# Mutating a nanobody against a RelE family toxin

The target, a type II toxin-antitoxin RelE family toxin from Promicromonospora: MSKRYSIAYRSSALRDLDKLRKSDQRAADKVKAAIDKLADEPRPWGSTKLSGHSEYRIAVNDHRVIYEISDAEVTVTVVKIGNRRDVYRGW

The starting binder, a 119-residue nanobody: QVQLVESGGGLVQAGGSLRLSCAASGIIWIFNDMGWYRQAPGKERELVAGISLRDGSTYYADSVKGRFTISRDNAKNTVYLQMNSLKPEDTAVYYCAAGSGSGSRYPYWGQGTQVTVSS

Predicted starting complex, target first:
């Protein structure tokens, strides 16, 4: 029986998503839909654990969502959202 | 950058009514669901009523069905809980909560508002 995870956002990731919505609402809607699906499947087919990091990523067209999974807290925390060229800056 | 603020709590005699409000502000377009929880002293927090922001469908705990009504005003980003025929057993801190997943846990919570029903 699969667990249903809570979806939380770091303040910066929430601002990332809101900024995307203001510039490209359809892209933001697709990103949000992919994030929402993590509640039912936090490690979907196509997700990647980032090498050298504890975080995971999923791809949504040209955008990337970086997130953490806490199985103990049954929570996914979205850490960063950005274009594939920029999202790893500072990692 | 999400804030939920409850209001409308207070002291009321049994059989009376109260209307709770939850005003949401900030980056709130991400919410799919909102709801009301309550916690009485010494008891676990329980879901009282919920509403889907996507299709408007509602849920009620058995203990409040027929007495409580959840509703929303999309123009004001506000969810309401109309509480009628109040009983002393309804005494609790009432919390507004919101989430974006399909689960039963909500990550965003208000501060709570006290409802006290005197006999």
């Amino acid at each position: 029986m699969s667990k249903r995870y809570s979806i939380a956002y770091r303040s910066s990731a929430l601002r990332d998503l809101d900024k995307l919505r203001k510039s490209d609402q359809r892209a933001a809607d697709k990103v949000k839909a992919a994030i929402d699906k993590l509640a039912d499947e936090p490690r979907p087919w196509g997700s990647t654990k980032l090498s050298g990091h504890s975080e995971y990523r999923i791809a949504v067209n040209d955008h990337r969502v970086i997130y953490e999974i806490s199985d103990a807290e049954v929570t996914v925390t979205v850490v960063k959202i950005g274009n594939r060229r920029d999202v790893y800056r500072g990692w | 950058q999400v804030q939920l603020v409850e209001s409308g709590g207070g002291l009321v005699q049994a059989g009376g009514s109260l209307r709770l409000s939850c005003a949401a502000s900030g980056i709130i377009w991400i919410f799919n669901d909102m709801g009301w929880y309550r916690q009485a002293p010494g008891k676990e927090r329980e879901l009282v009523a919920g509403i889907s922001l996507r299709d408007g469908s509602t849920y009620y705990a058995d203990s409040v069905k027929g007495r409580f009504t959840i509703s929303r005003d999309n123009a004001k980003n506000t969810v309401y809980l109309q509480m009628n025929s109040l009983k002393p057993e309804d005494t609790a801190v009432y919390y507004c909560a919101a989430g974006s997943g399909s689960g039963s846990r909500y990550p965003y919570w208000g501060q709570g508002t006290q409802v006290t029903v005197s006999s």

The site spanned a helical face of the target, including L14, L17, D18, R21, K32 and D36, and a neighboring strand from S6 to Y9. The nanobody's CDR1 lay mainly against the helices, while CDR3 ran along the strand. Numbering is sequential in each chain, with no antibody scheme applied.

All structures and binding outcomes here were computed rather than measured. Each variant was built on the best design so far, the template, and compared with it.

## S100G/P107L

In CDR3, S100 grazed target I7, Y9 and D36, and P107 packed on target A8. Together, the mutations were a probable impairment.

L107 reached target S6 as well as A8, and new hydrogen bonds formed nearby, but G100 made no steady contact. Glycine may have loosened the loop, though neither mutation was tested alone.

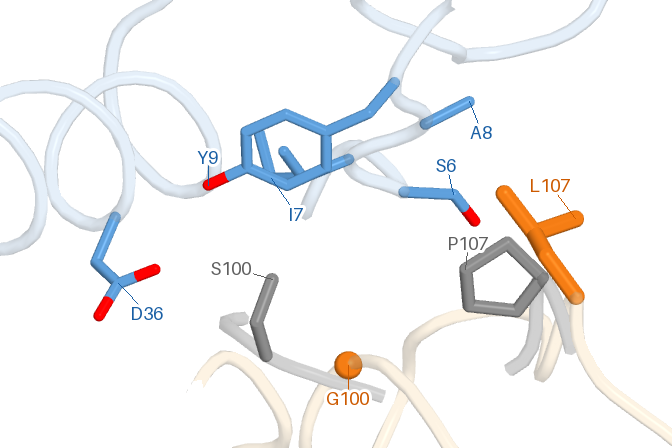
P107L and S100G near target S6 to Y9 and D36, with old side chains gray, new ones orange and target residues blue. Here and below, any dashes link polar atoms that lie close in one sampled model; the text counts only contacts that most of the models share.

## I27P

I27, in CDR1, rested on target L14, R15 and D18. With proline there, binding was predicted to weaken.

P27 kept L14 and D18 but lost R15. Its ring also restricts the backbone, which may have mattered more than the missing contact.

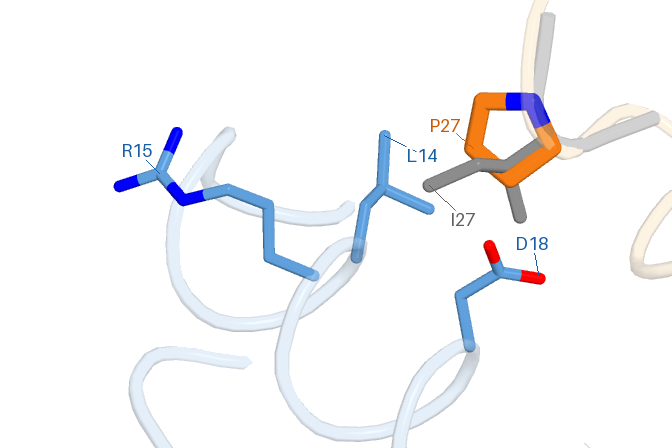
I27P beside target L14, R15 and D18.

## W29H/Y108M

CDR1's W29 packed on target L17, R21 and K32 and hydrogen-bonded to D18, while CDR3's Y108 bonded to the backbone of target Y9. The predicted effect was a large reduction in binding.

The model could no longer place the binder reliably. Both loops had lost a large aromatic group, so the cause could not be pinned on either.

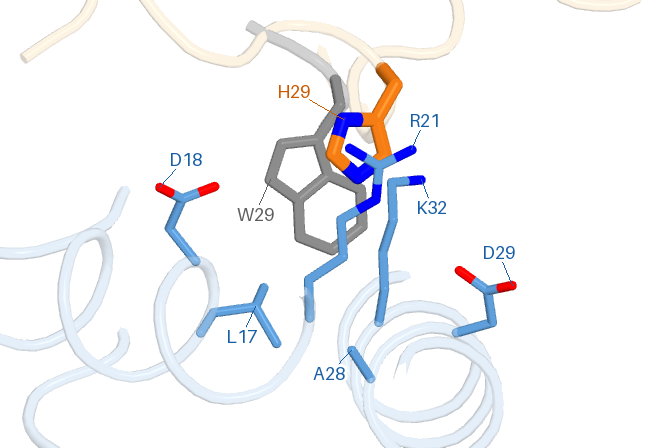
W29H laid onto the template's pose, near target L17, D18, R21 and K32.

## S52N

S52, in CDR2, had no lasting contact with the target. Asparagine left the predicted affinity about the same.

N52 made none either, although binder R54 now sat near the similarly positive target K32. The starting design remained the template.

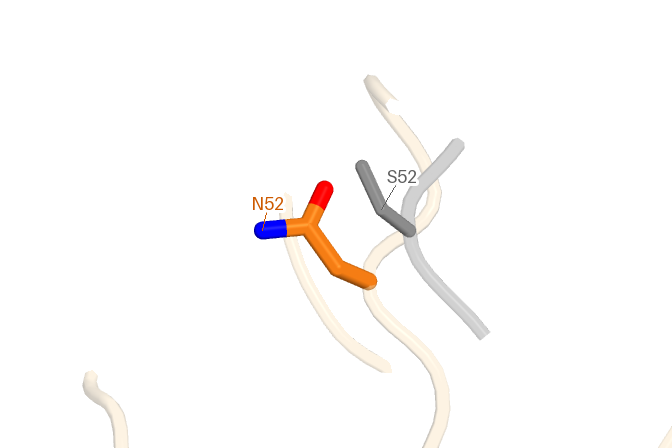
S52N, with no target residue close enough to draw.

## W29G

This mutation stripped away the side chain that lay across target L17, R21 and K32. It sharply weakened predicted binding.

No reliable pose emerged. Tryptophan's broad ring can cover a leucine and the greasy stems of arginine and lysine while donating a hydrogen bond, and glycine has no side chain for either job.

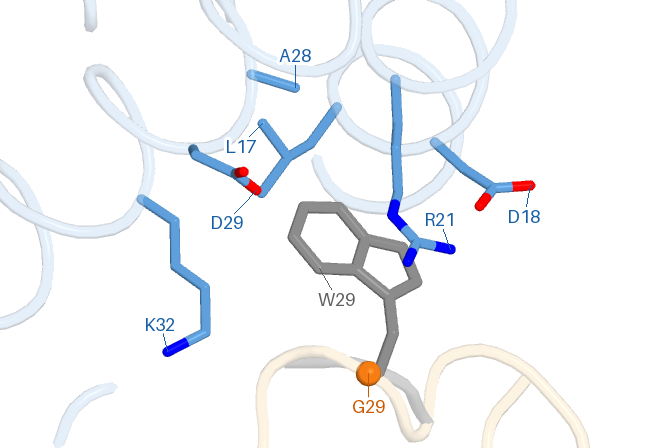
W29G laid onto the template's pose, near target L17, D18, R21 and K32.

## I27K/N32E

In CDR1, I27 touched target L14, R15 and D18, and N32 hydrogen-bonded to target K32 and D36. Making both charged was a probable major impairment.

The binder's placement became uncertain. K27 could have been repelled by target R15, or E32 by target D36, but neither idea was tested separately.

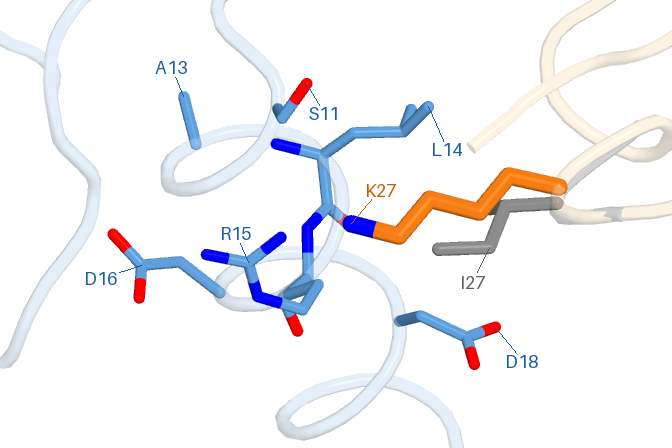
I27K laid onto the template's pose, near target L14, R15 and D18.

## I30L/S102V/R105K

CDR1's I30 packed on target Y9 and L14. In CDR3, S102 hydrogen-bonded to target D40, and R105 to the backbone of target E73. With all three replaced, the computed verdict was much weaker binding.

L30 traded L14 for target L17 and K32, while V102 and K105 used their backbones to bond to target R4 and S6. Binder W29 lost its bond to target D18. Even conservative mutations apparently shifted both loops.

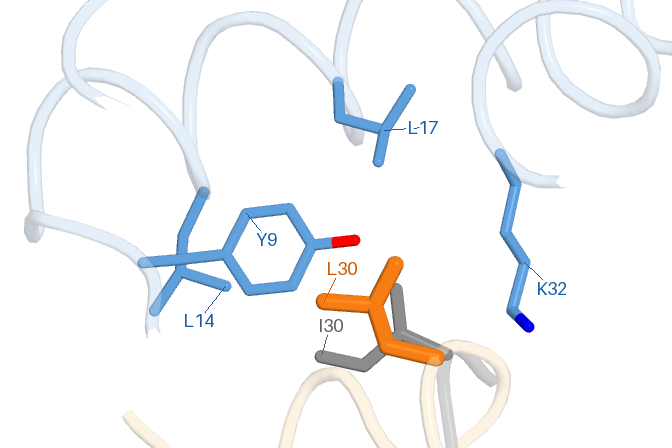
I30L among target Y9, L14, L17 and K32.

## I27Y/P107A

I27 lay against target L14, R15 and D18, and P107 against target A8. The pair's predicted effect was roughly neutral, and the template stayed.

Y27 kept L14 and D18, and A107 kept A8. The R15 contact and binder W29's bond to D18 disappeared, perhaps offset by binder S100 engaging target I7 and D36. Losing R15 was therefore not always costly.

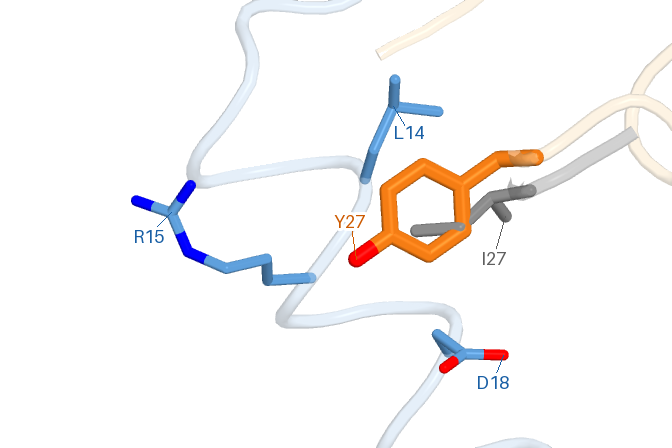
I27Y beside target L14, R15 and D18.

## W29V

Valine replaced the tryptophan that spanned target L17, R21 and K32. Predicted affinity fell steeply.

The model found no convincing arrangement. Valine is hydrophobic but short, which suggests that this patch needed reach as well as greasiness.

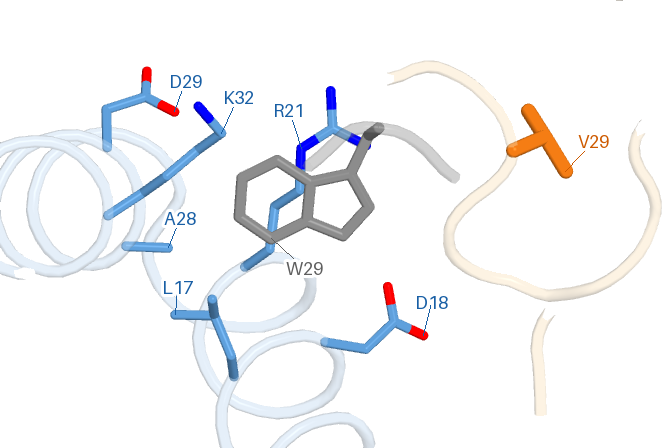
W29V laid onto the template's pose, near target L17, D18, R21 and K32.

## Y108W

Binder Y108 hydrogen-bonded to the backbone of target Y9. Tryptophan left predicted binding essentially unchanged and was not kept.

W108 packed on Y9 instead, and binder I27 slipped off target R15. Packing plausibly made up for the lost bond.

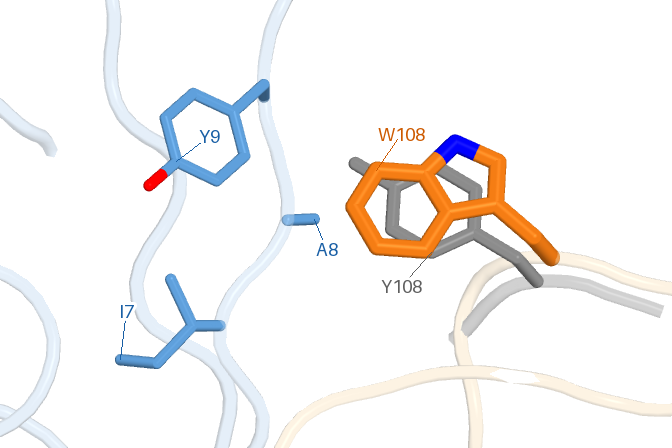
Y108W next to target I7, A8 and Y9.

## F31L/D33T

Neither F31 nor D33, both in CDR1, touched the target steadily. Changing both was a probable improvement, and this variant became the template.

L31 and T33 made no steady contacts either, so the interface did not explain the gain. An effect on the loop's shape is one possibility.

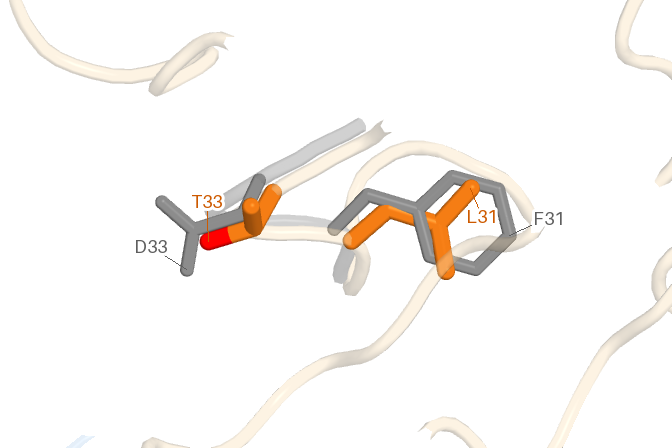
F31L and D33T, with no target residue close enough to draw.

## W29A

On the new template, alanine replaced the ring that had covered target L17, R21 and K32. Binding was predicted to be far weaker.

Again the pose was unresolved. Like glycine and valine, alanine was presumably too small to bridge the patch.

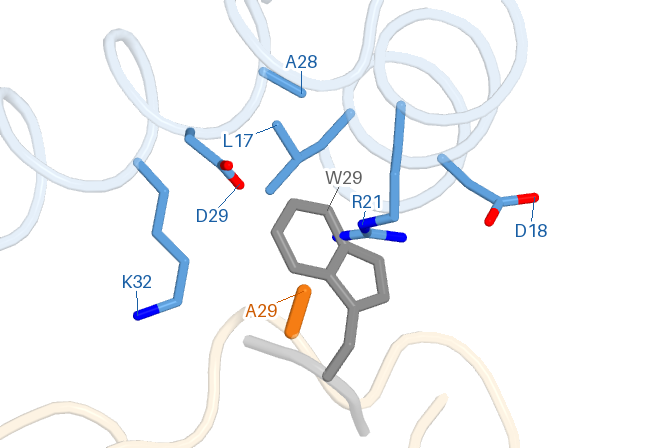
W29A near target L17, D18, R21 and K32.

## G103Y

G103, in CDR3, only brushed target R4. The predicted effect of tyrosine was neutral, and it was not carried forward.

Y103 found no steady partner, and binder R105 lost a salt bridge with target E73. The added bulk seemed to have nothing to pack against.

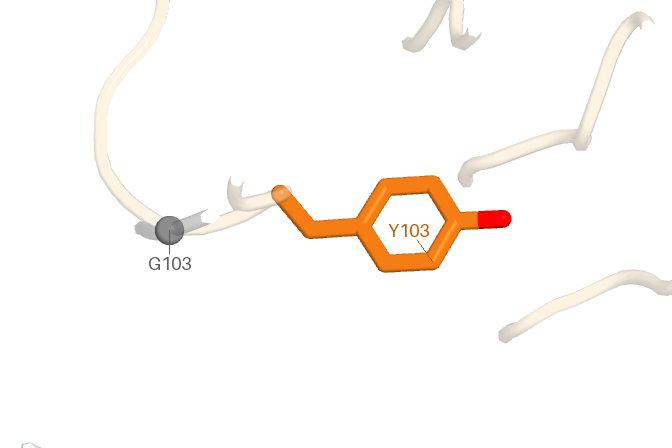
G103Y with the old binder laid onto the new pose and no target residue close enough to draw.

## N32D/G99K/S104P

Binder N32 hydrogen-bonded to target K32 and D36, while G99 and S104 in CDR3 had no steady contacts. The three mutations greatly increased predicted affinity and formed the next template.

D32 made a salt bridge with target K32, despite sitting near the negative D36. P104 packed on target R4, which binder S102 now also engaged, while binder P107 eased off target A8. K99 touched nothing steadily. Charge pairing and a stiffer CDR3 may both have helped, but their shares are unknown.

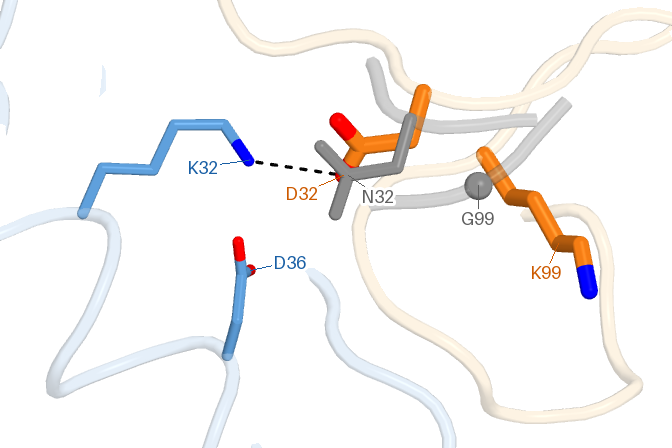
N32D and G99K, shown with target K32 and D36.

## P107Y

Binder P107 now only skimmed target I7 and A8. Tyrosine strengthened predicted binding and was carried forward.

Y107 packed along target S6, I7 and A8 and hydrogen-bonded to T75, while binder W29 added target A28. A larger side chain likely filled space over the strand that proline had left open.

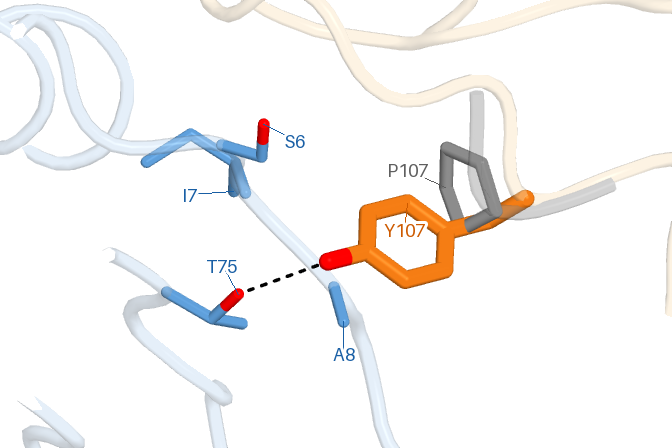
P107Y against target S6, I7, A8 and T75.

## Y107L

Binder Y107 covered target S6 to A8 and bonded to T75. Leucine was a probable wash, so the template kept tyrosine.

L107 touched only A8, suggesting that a sizable hydrophobic group there mattered more than the T75 bond. It also cast suspicion on S100G in the first variant, although that template differed.

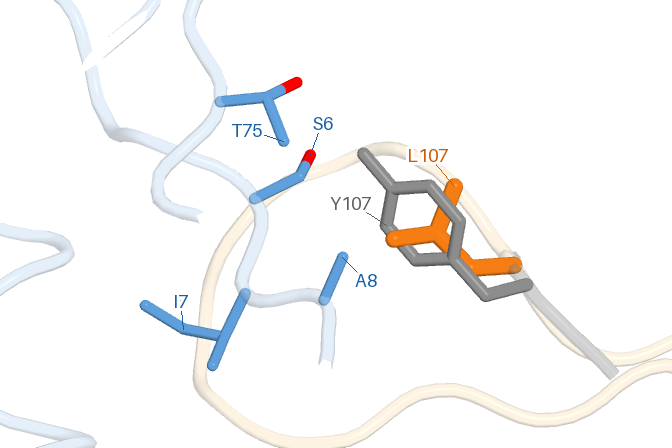
Y107L against target S6, I7, A8 and T75.

## I27V/G103D/Y108N

Binder I27 packed on target L14 and D18, G103 lightly touched target R4 to S6, and Y108 grazed target Y9 and L14. With these three mutations, the computed verdict was a large impairment.

No dependable pose remained. Shrinking both side chains near target L14 may have uncovered it, though the new charge at 103 could also have contributed.

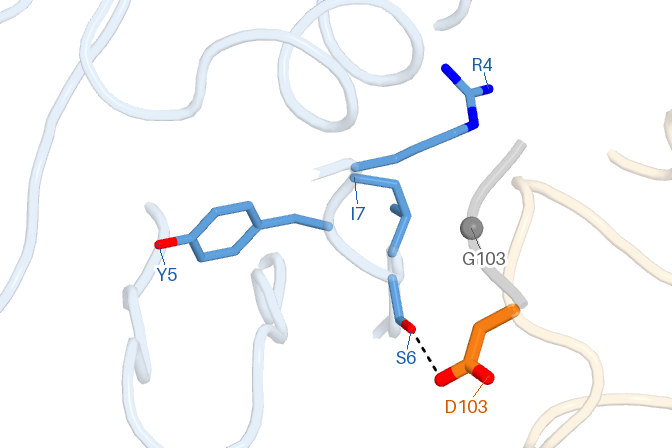
G103D near target R4, Y5, S6 and I7.

## What this target wants

The best design carried F31L/N32D/D33T/G99K/S104P/P107Y. Its interface was modelled with confidence, and it was predicted to bind far better than the start.

Its sequence: QVQLVESGGGLVQAGGSLRLSCAASGIIWILDTMGWYRQAPGKERELVAGISLRDGSTYYADSVKGRFTISRDNAKNTVYLQMNSLKPEDTAVYYCAAKSGSGPRYYYWGQGTQVTVSS

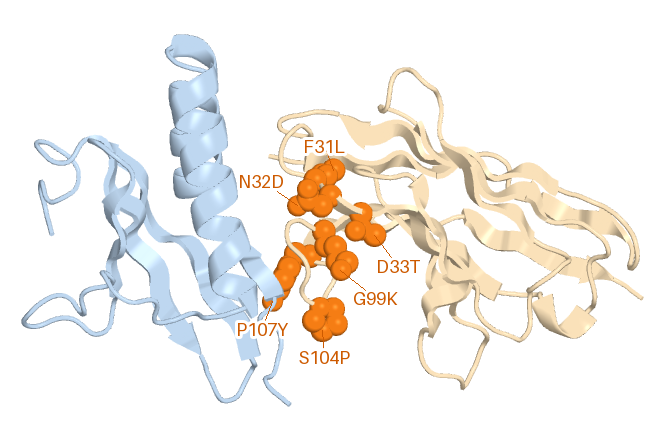
The final complex, with the target pale blue, the binder pale orange and side chains that differ from the start as orange spheres.

On the helical face, the predictions favor tryptophan at binder position 29, covering target L17, R21, A28 and K32 and bonding to D18. Isoleucines at 27 and 30 pack on target L14, and aspartate at 32 pairs with target K32. L31 and T33 helped as a pair without steady contact.

Along the strand, they favor a sizable hydrophobic residue at 107, tyrosine or leucine, over target A8, and tolerate either tyrosine or tryptophan at 108. Binder S102 engages target R4, and R105 holds target S6 and E73. D32, K99 and P104 are supported only as a set.

The predictions argue most clearly against small residues at 29, and also against proline at 27. Glycine at 100, lysine at 27, glutamate at 32 and non-aromatic residues at 108 deserve caution, though each appeared only alongside other mutations.